# Nanobody designs against ClpS

The starting design was a nanobody (VHH) that set all three CDR loops against helices and adjoining loops of ClpS, the ATP-dependent Clp protease adapter protein from Pseudomonadota. All structures and outcomes here are computed predictions, untested at the bench.

Target sequence: MPDEPPVPPVKPPTQPARDGGAGGAVVAERKAQRVKPPSLYQVVLLNDDYTPMEFVVMVLQHYFQRDLETATHIMLKIHHEGRGVCGVYPKDVAATKVELVLAAARRDGHPLQCIMEAA

Starting nanobody: EVQLLESGGGEVQPGGSLRLSCAASGFRVRFAAMSWYRQAPGKQREWVSTISVEGDTSYAESVKGRFTISRDNAKNTLYLQMSSLRAEDTAVYYCAANRGWGRAPLYGEPPPNLYWGQGTLVTVKP

Co-folded model of the target and the binder:
């Protein structure tokens, strides 16, 4: 049982990209509703039984610029709730953060999982 | 490399006091659940006290009110202040660190991220 890889998180549904508008009929009025791809993504760390707490704190400080108190709080939240939000970023920045965190974890031999989700 | 080095044991009269130290290297005690255990001759190792990452302390019933666990994050050291010592406190005292959230393995393997010192002997003369 401890040898099992972490179960991937169930991602919340993301809205498909849609173009919808009531333009042309409304002068100077903003559209009431428009479906578009999410502009912001949250980066999430997932709990596992093997990654040291100090490594998680280091990741939060170095890659997400959290101070020690905040990084420690998020680390404890990851443990207690199974996941914790590290920060919210535009899609390309969030993707880069995920990649850097996973590379750092694998280099140090940790199974830490990091994902991104529409905010 | 993670190492835990206990010191401060020795002989003491009943009612006396000792302070045990556990110097840690290879990790910061701030980010581990730190514990003291003890083992009297011929007996199983028993839990004595724990200080959590959050700083919450807990104690075995047999030592409450007499022992105080503390840590000094700047010195990276765990302490056990023992007072009102009794003959039944005679044991080898071990420092332990849990650096992760790991559960005990099913097949007798040590829990991941759990580390032990070599122990320091406390003798309370009868």
């Amino acid at each position: 049982m401890p040898d099992e890889p972490p179960v991937p998180p169930v991602k919340p549904p993301t809205q498909p990209a849609r173009d919808g508008g009531a333009g042309g009929a409304v002068v100077a009025e903003r559209k009431a509703q428009r479906v578009k791809p999410p502009s912001l993504y949250q980066v999430v760390l997932l709990n596992d039984d093997y990654t040291p707490m100090e490594f998680v704190v280091m990741v939060l400080q170095h890659y997400f610029q959290r101070d020690l108190e905040t990084a420690t709080h998020i680390m404890l939240k990851i443990h207690h709730e199974g996941r914790g939000v590290c920060g919210v970023y535009p899609k390309d920045v969030a993707a880069t953060k995920v990649e850097l965190v996973l590379a750092a974890a694998r280099r140090d031999g940790h199974p830490l999982q990091c994902i991104m989700e529409a905010a | 490399e993670v190492q835990l080095l206990e010191s401060g044991g020795g002989e003491v009269q009943p009612g006396g006091s000792l302070r045990l130290s556990c110097a840690a290297s290879g990790f910061r005690v701030r980010f581990a659940a730190m514990s003291w255990y003890r083992q009297a001759p011929g007996k199983q190792r028993e839990w004595v006290s724990t200080i959590s990452v959050e700083g919450d302390t807990s104690y075995a019933e047999s030592v409450k009110g007499r022992f105080t666990i503390s840590r000094d994050n700047a010195k990276n050291t765990l302490y056990l202040q023992m007072s009102s010592l009794r003959a039944e406190d005679t044991a080898v005292y071990y420092c332990a660190a849990n650096r992760g959230w790991g559960r005990a393995p099913l097949y007798g393997e040590p829990p991941p991220n759990l580390y032990w010192g070599q122990g320091t002997l406390v003798t309370v003369k009868p």

Numbering runs sequentially along each chain, without an antibody scheme. In CDR1, Arg28 and Phe31 met target Glu54, while CDR2 rested on target Met53 and Leu76. CDR3 placed Trp101 against target Met53, Met75 and His79, and also reached target Asp49 and Tyr50.

## 1. R28H/E54W

Binder Arg28 lay against target Glu54 with a backbone hydrogen bond, and the binder's own Glu54 touched target Leu76. Replacing both gave a predicted loss. No reliable pose emerged, leaving the cause unclear.

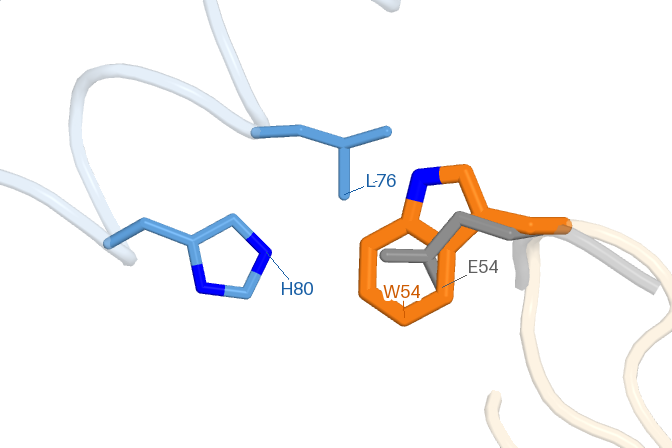
E54W overlaid on the earlier pose near target Leu76 and His80, with the old side chain gray, the new one orange and target residues blue. Throughout, dashed lines are the polar contacts of just the one model drawn; the text goes by what most predictions agree on, which may be fewer bonds.

## 2. S58E/A104P

Neither Ser58 nor Ala104 of the binder had a steady contact with ClpS. The pair produced a predicted gain and was carried forward. The pose shifted, but the new residues made no steady contacts that would explain the result. Proline may have helped by restricting CDR3's shape.

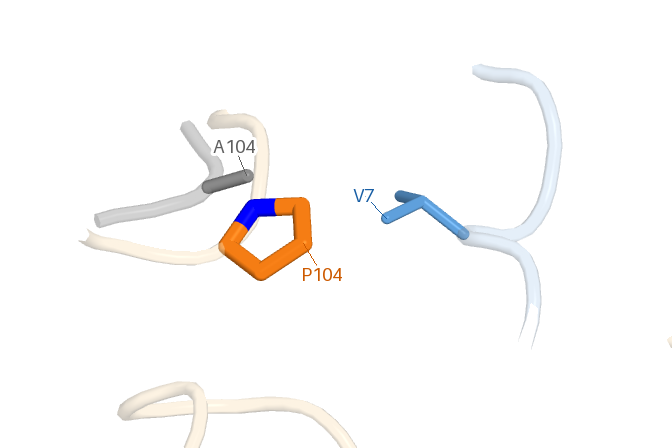
A104P near target Val7, with the old binder laid onto the new pose.

## 3. R28S/G108S

Binder Arg28 still engaged target Glu54, whereas binder Gly108 had no consistent partner. The prediction was essentially unchanged, and design 2 remained the best so far. Ser28 kept the backbone hydrogen bond and added a side-chain bond to target Glu54, while binder Arg30 settled against target Leu68. These contacts may have offset the lost arginine packing.

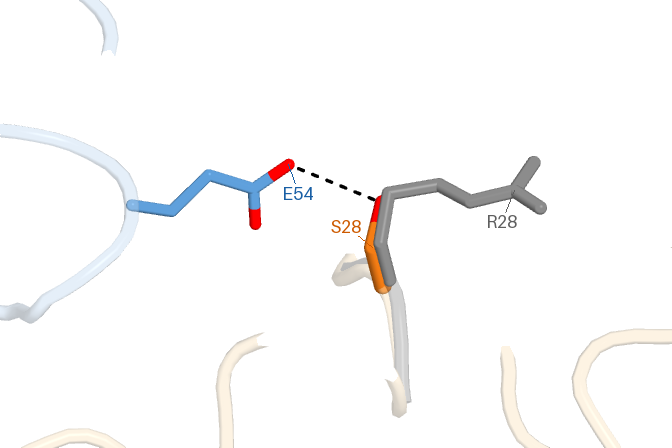
R28S beside target Glu54.

## 4. A32V/G100L

Binder Ala32 made no regular contact, and Gly100 grazed target Asp49, Thr51 and Met53. A large predicted loss followed, and the nanobody could not be placed with confidence. Leucine may not fit where glycine ran so close to the target, although Val32 could also have disturbed the loops.

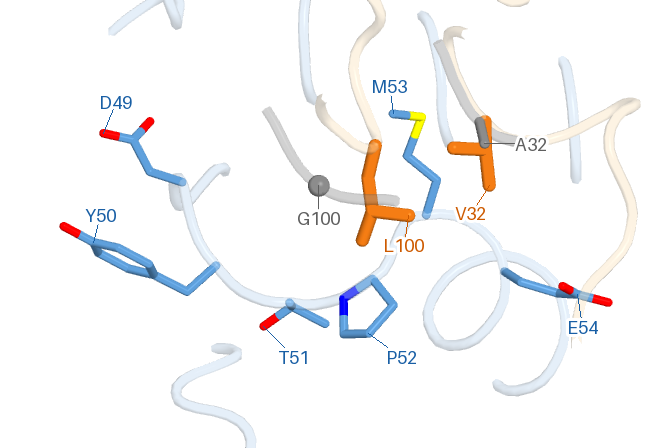
G100L and A32V overlaid on the earlier pose, along target Asp49 to Glu54.

## 5. P104M/P112R

Binder Pro104 lacked a steady partner, while Pro112 rested on target Tyr50. This design scored a predicted gain and became the best so far. Arg112 traded the tyrosine contact for a hydrogen bond to the backbone of target Gly109, and Met104 found no lasting contact. Arginine's reach is a plausible explanation, though the replacements were not separated.

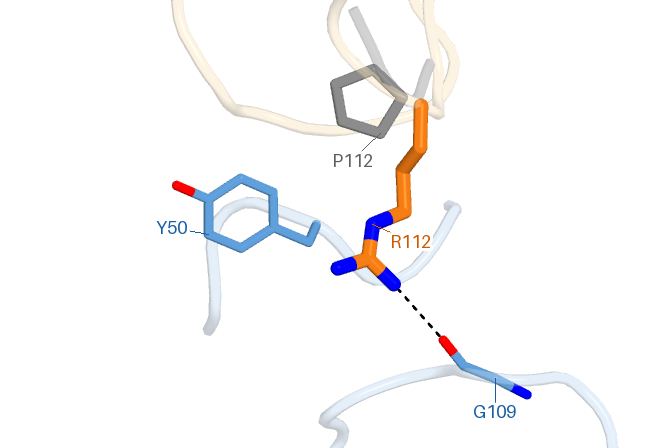
P112R with target Tyr50 and Gly109.

## 6. R99V/N113L

Binder Arg99 touched target Pro52, paired backbones with Met53 and formed a salt bridge with target Glu54. Binder Asn113 hydrogen-bonded to the backbone of target Tyr50. The predicted loss was large, with no dependable pose. Valine and leucine have nonpolar side chains, so the salt bridge and side-chain hydrogen bond were probably missed.

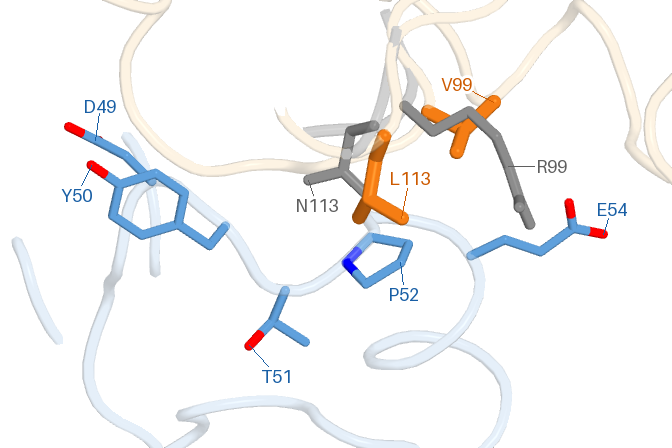
R99V and N113L overlaid on the earlier pose, near target Tyr50, Pro52 and Glu54.

## 7. N98G/G102N

In CDR3, Asn98 brushed target Met53 and Gly102 brushed target Asp49. Changing them brought a large predicted loss and left the pose uncertain. Such light contacts explain little, but moving a glycine may have altered which turns the loop could make.

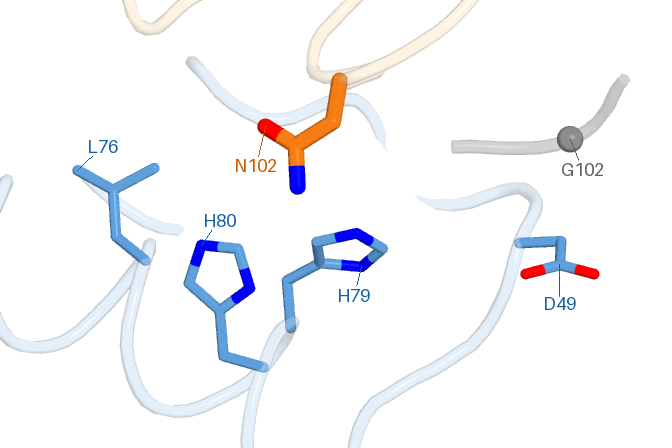
G102N overlaid on the earlier pose, near target Asp49, Leu76, His79 and His80.

## 8. R30Y/W101F

Binder Arg30 skimmed target Leu68, Glu69 and Thr72. Binder Trp101 lay against target Met53, Leu76 and His79 and paired backbones with Asp49. The result was a predicted loss. In a shifted pose, Tyr30 just reached target Thr72, and Phe101 contacted Met53, Met75 and His79. The backbone bond was gone, which may have contributed.

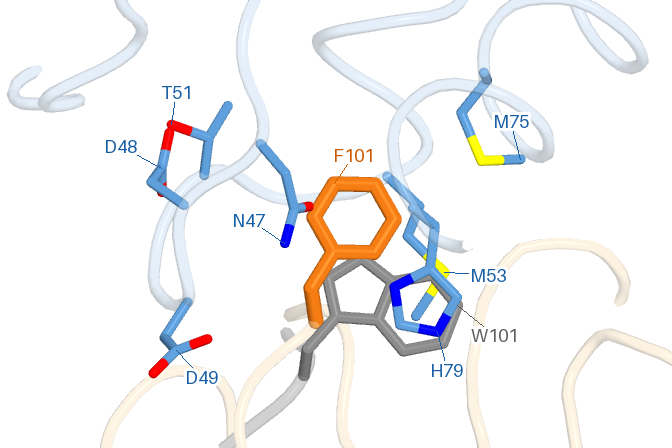
W101F near target Asp49, Met53, Met75 and His79, with the old binder laid onto the new pose.

## 9. R30G/F31N/E54L

Binder Arg30 sat at the interface edge, while Phe31 covered target Glu54, Val57, Leu68, Thr72 and Met75. Binder Glu54 touched target Leu76 and hydrogen-bonded to His80. Together the replacements caused a large predicted loss, and no trustworthy pose remained. Taking an aromatic ring off a largely nonpolar patch is a likely cause, perhaps compounded by losing the bond to His80.

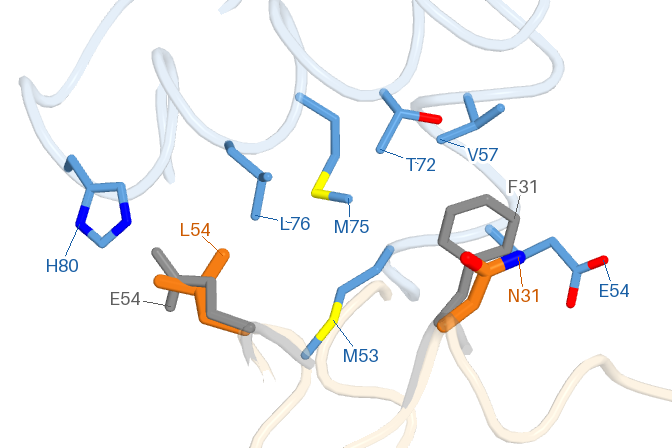
F31N and E54L overlaid on the earlier pose, near target Val57, Thr72, Met75, Leu76 and His80.

## 10. R30H/V53T

Binder Arg30 had only glancing contacts, and Val53 leaned on target Met53. This design suffered a large predicted loss, with its placement unresolved. Threonine resembles valine in shape, but its hydroxyl may suit a methionine neighbor poorly. His30 could share the blame.

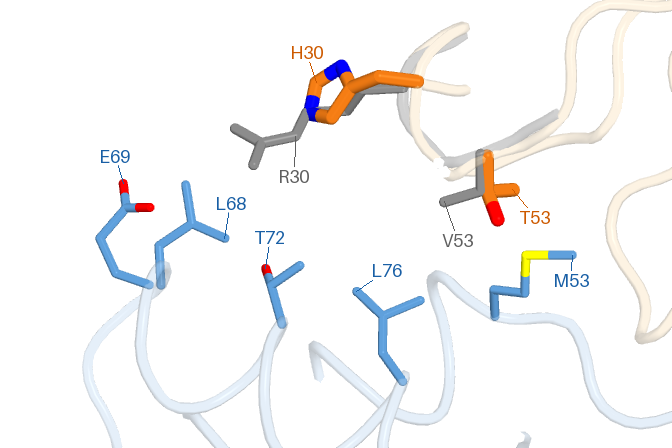
V53T and R30H overlaid on the earlier pose, near target Met53, Leu68, Thr72 and Leu76.

## 11. R30Y/R112L

Binder Arg30 lightly touched target Leu68, Glu69 and Thr72, and Arg112 bonded to the backbone of target Gly109. Relative to design 5, there was a predicted loss. The pose moved, with Leu112 against target Tyr50 and Tyr30 grazing Thr72. The missing hydrogen bond may have mattered, but R30Y also featured in the loss in design 8.

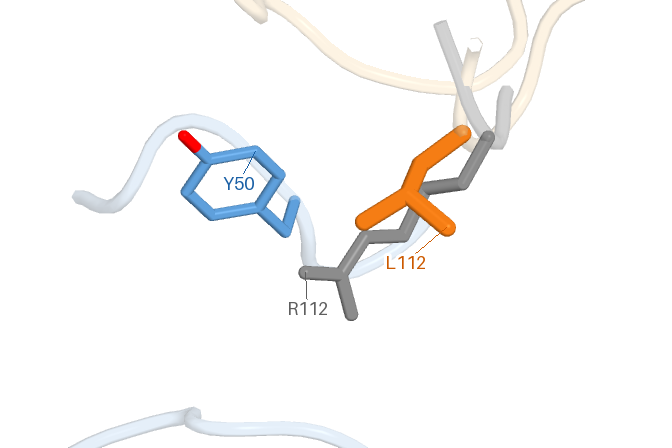
R112L beside target Tyr50, with the old binder laid onto the new pose.

## 12. R28K/R99Q

Both binder arginines formed salt bridges with target Glu54 in the best design so far. Their replacement led to a large predicted loss and no credible pose. Since position 28 had tolerated serine in design 3, removing Arg99 seems the likelier cause.

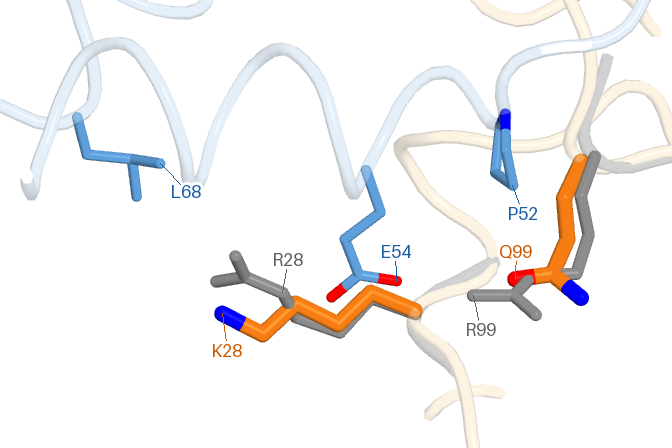
R99Q and R28K overlaid on the earlier pose, near target Pro52, Glu54 and Leu68.

## 13. F27N/R99K

Binder Phe27 only just reached target Glu54, while Arg99 engaged target Pro52, Met53 and Glu54. Again the predicted loss was large and the pose undetermined. Lysine kept the charge, so arginine's shape and hydrogen bonding may matter too. Alternatively, Phe27 may have supported the fold of CDR1.

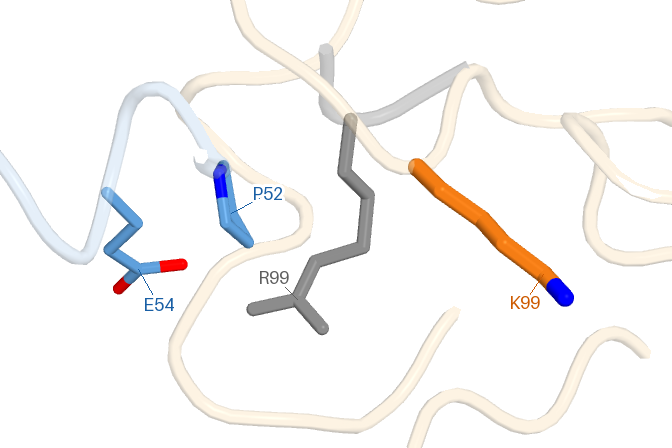
R99K overlaid on the earlier pose, near target Pro52 and Glu54.

## 14. V29I/W101L/M104P

Binder Val29 and Met104 had no steady partners. Trp101 rested on target Met53, Leu76 and His79, with its backbone bonded to Asp49. A large predicted gain made this the best design so far.

The pose shifted, and Leu101 nestled among target Asn47, Thr51, Val56, Met75 and Ile78, with backbone hydrogen bonds to Thr51 and His79. The backbone of binder Gly102 bonded to target Asp48 and His79. Binder Pro104 met target His79, and binder Glu54 gained packing against target His80. Ile29 made no steady contact, and binder Arg112 and Asn113 lost their bonds to target Gly109 and Tyr50.

Leucine probably entered a pocket that the aromatic rings had only covered, drawing the loop's backbone toward polar partners. The accompanying replacements may also have helped.

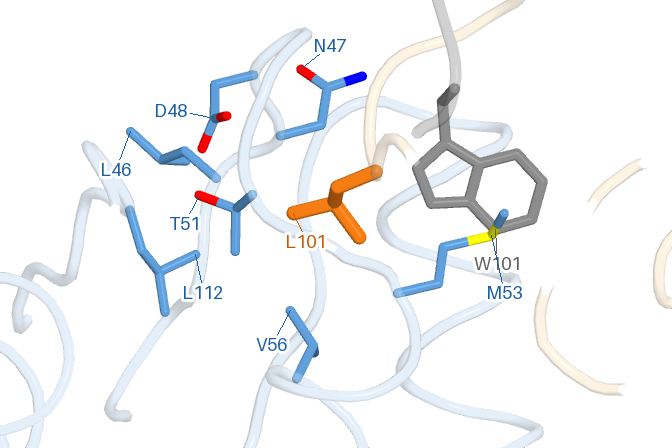
W101L among target Leu46, Asn47, Thr51, Val56 and Leu112, with the old binder laid onto the new pose.

## 15. F27W/L101G

Binder Phe27 grazed target Glu54, and Leu101 occupied the site lined by target Val56, Met75 and Ile78. Compared with design 14, the pair gave a large predicted loss. Trp27 stayed peripheral, and Gly101 only brushed target Met53 and His79. Binder Arg28 lost its packing and backbone bond with target Glu54, and binder Glu54 lost its packing against target His80. Emptying the pocket probably loosened the wider interface.

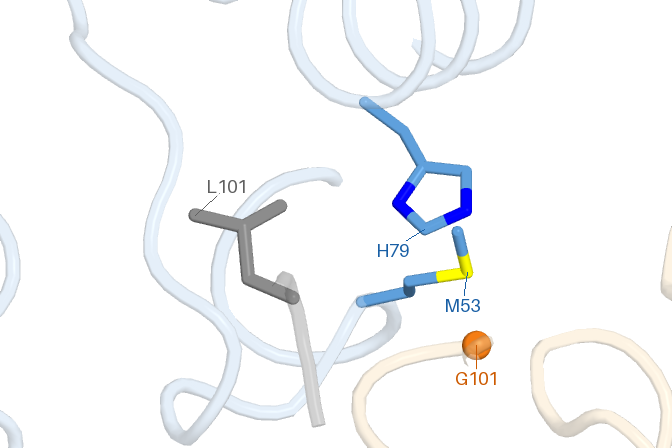
L101G near target Met53 and His79, with the old binder laid onto the new pose.

## The final design and what ClpS favors

Design 14 was the best overall, with a confidently modelled interface and a large predicted gain over the start. It carried V29I/S58E/W101L/A104P/P112R.

Final nanobody: EVQLLESGGGEVQPGGSLRLSCAASGFRIRFAAMSWYRQAPGKQREWVSTISVEGDTEYAESVKGRFTISRDNAKNTLYLQMSSLRAEDTAVYYCAANRGLGRPPLYGEPPRNLYWGQGTLVTVKP

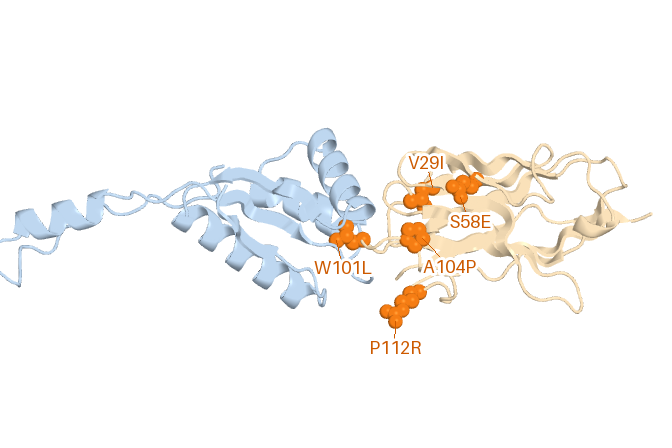
The final complex, with ClpS pale blue, the nanobody pale orange and side chains that differ from the start as orange spheres.

The predictions favored a branched nonpolar side chain, leucine, at binder position 101, reaching target Val56, Met75 and Ile78. Around it they favored glycines at 100 and 102, with the loop's backbone bonding to target Asp48, Thr51 and His79. Arg99 lay along target Pro52 and Met53, and Pro104 against His79. Polar residues suited the rim, where binder Arg112 ended with a salt bridge to target Asp49 and Asn113 bonded to that residue's backbone.

Outside CDR3, the favored binder residues were aromatic Phe31 against target Glu54 and Val57, nonpolar Val53 against target Met53 and Leu76, and Glu54 hydrogen-bonded to target His80. Position 28 accepted arginine or serine.

Because replacements always came in groups, individual preferences remain inferences. With that caveat, the predictions argued against an aromatic ring or glycine at binder position 101, side chains at 100 or 102, polar residues at 31 or 53, and replacing Arg99.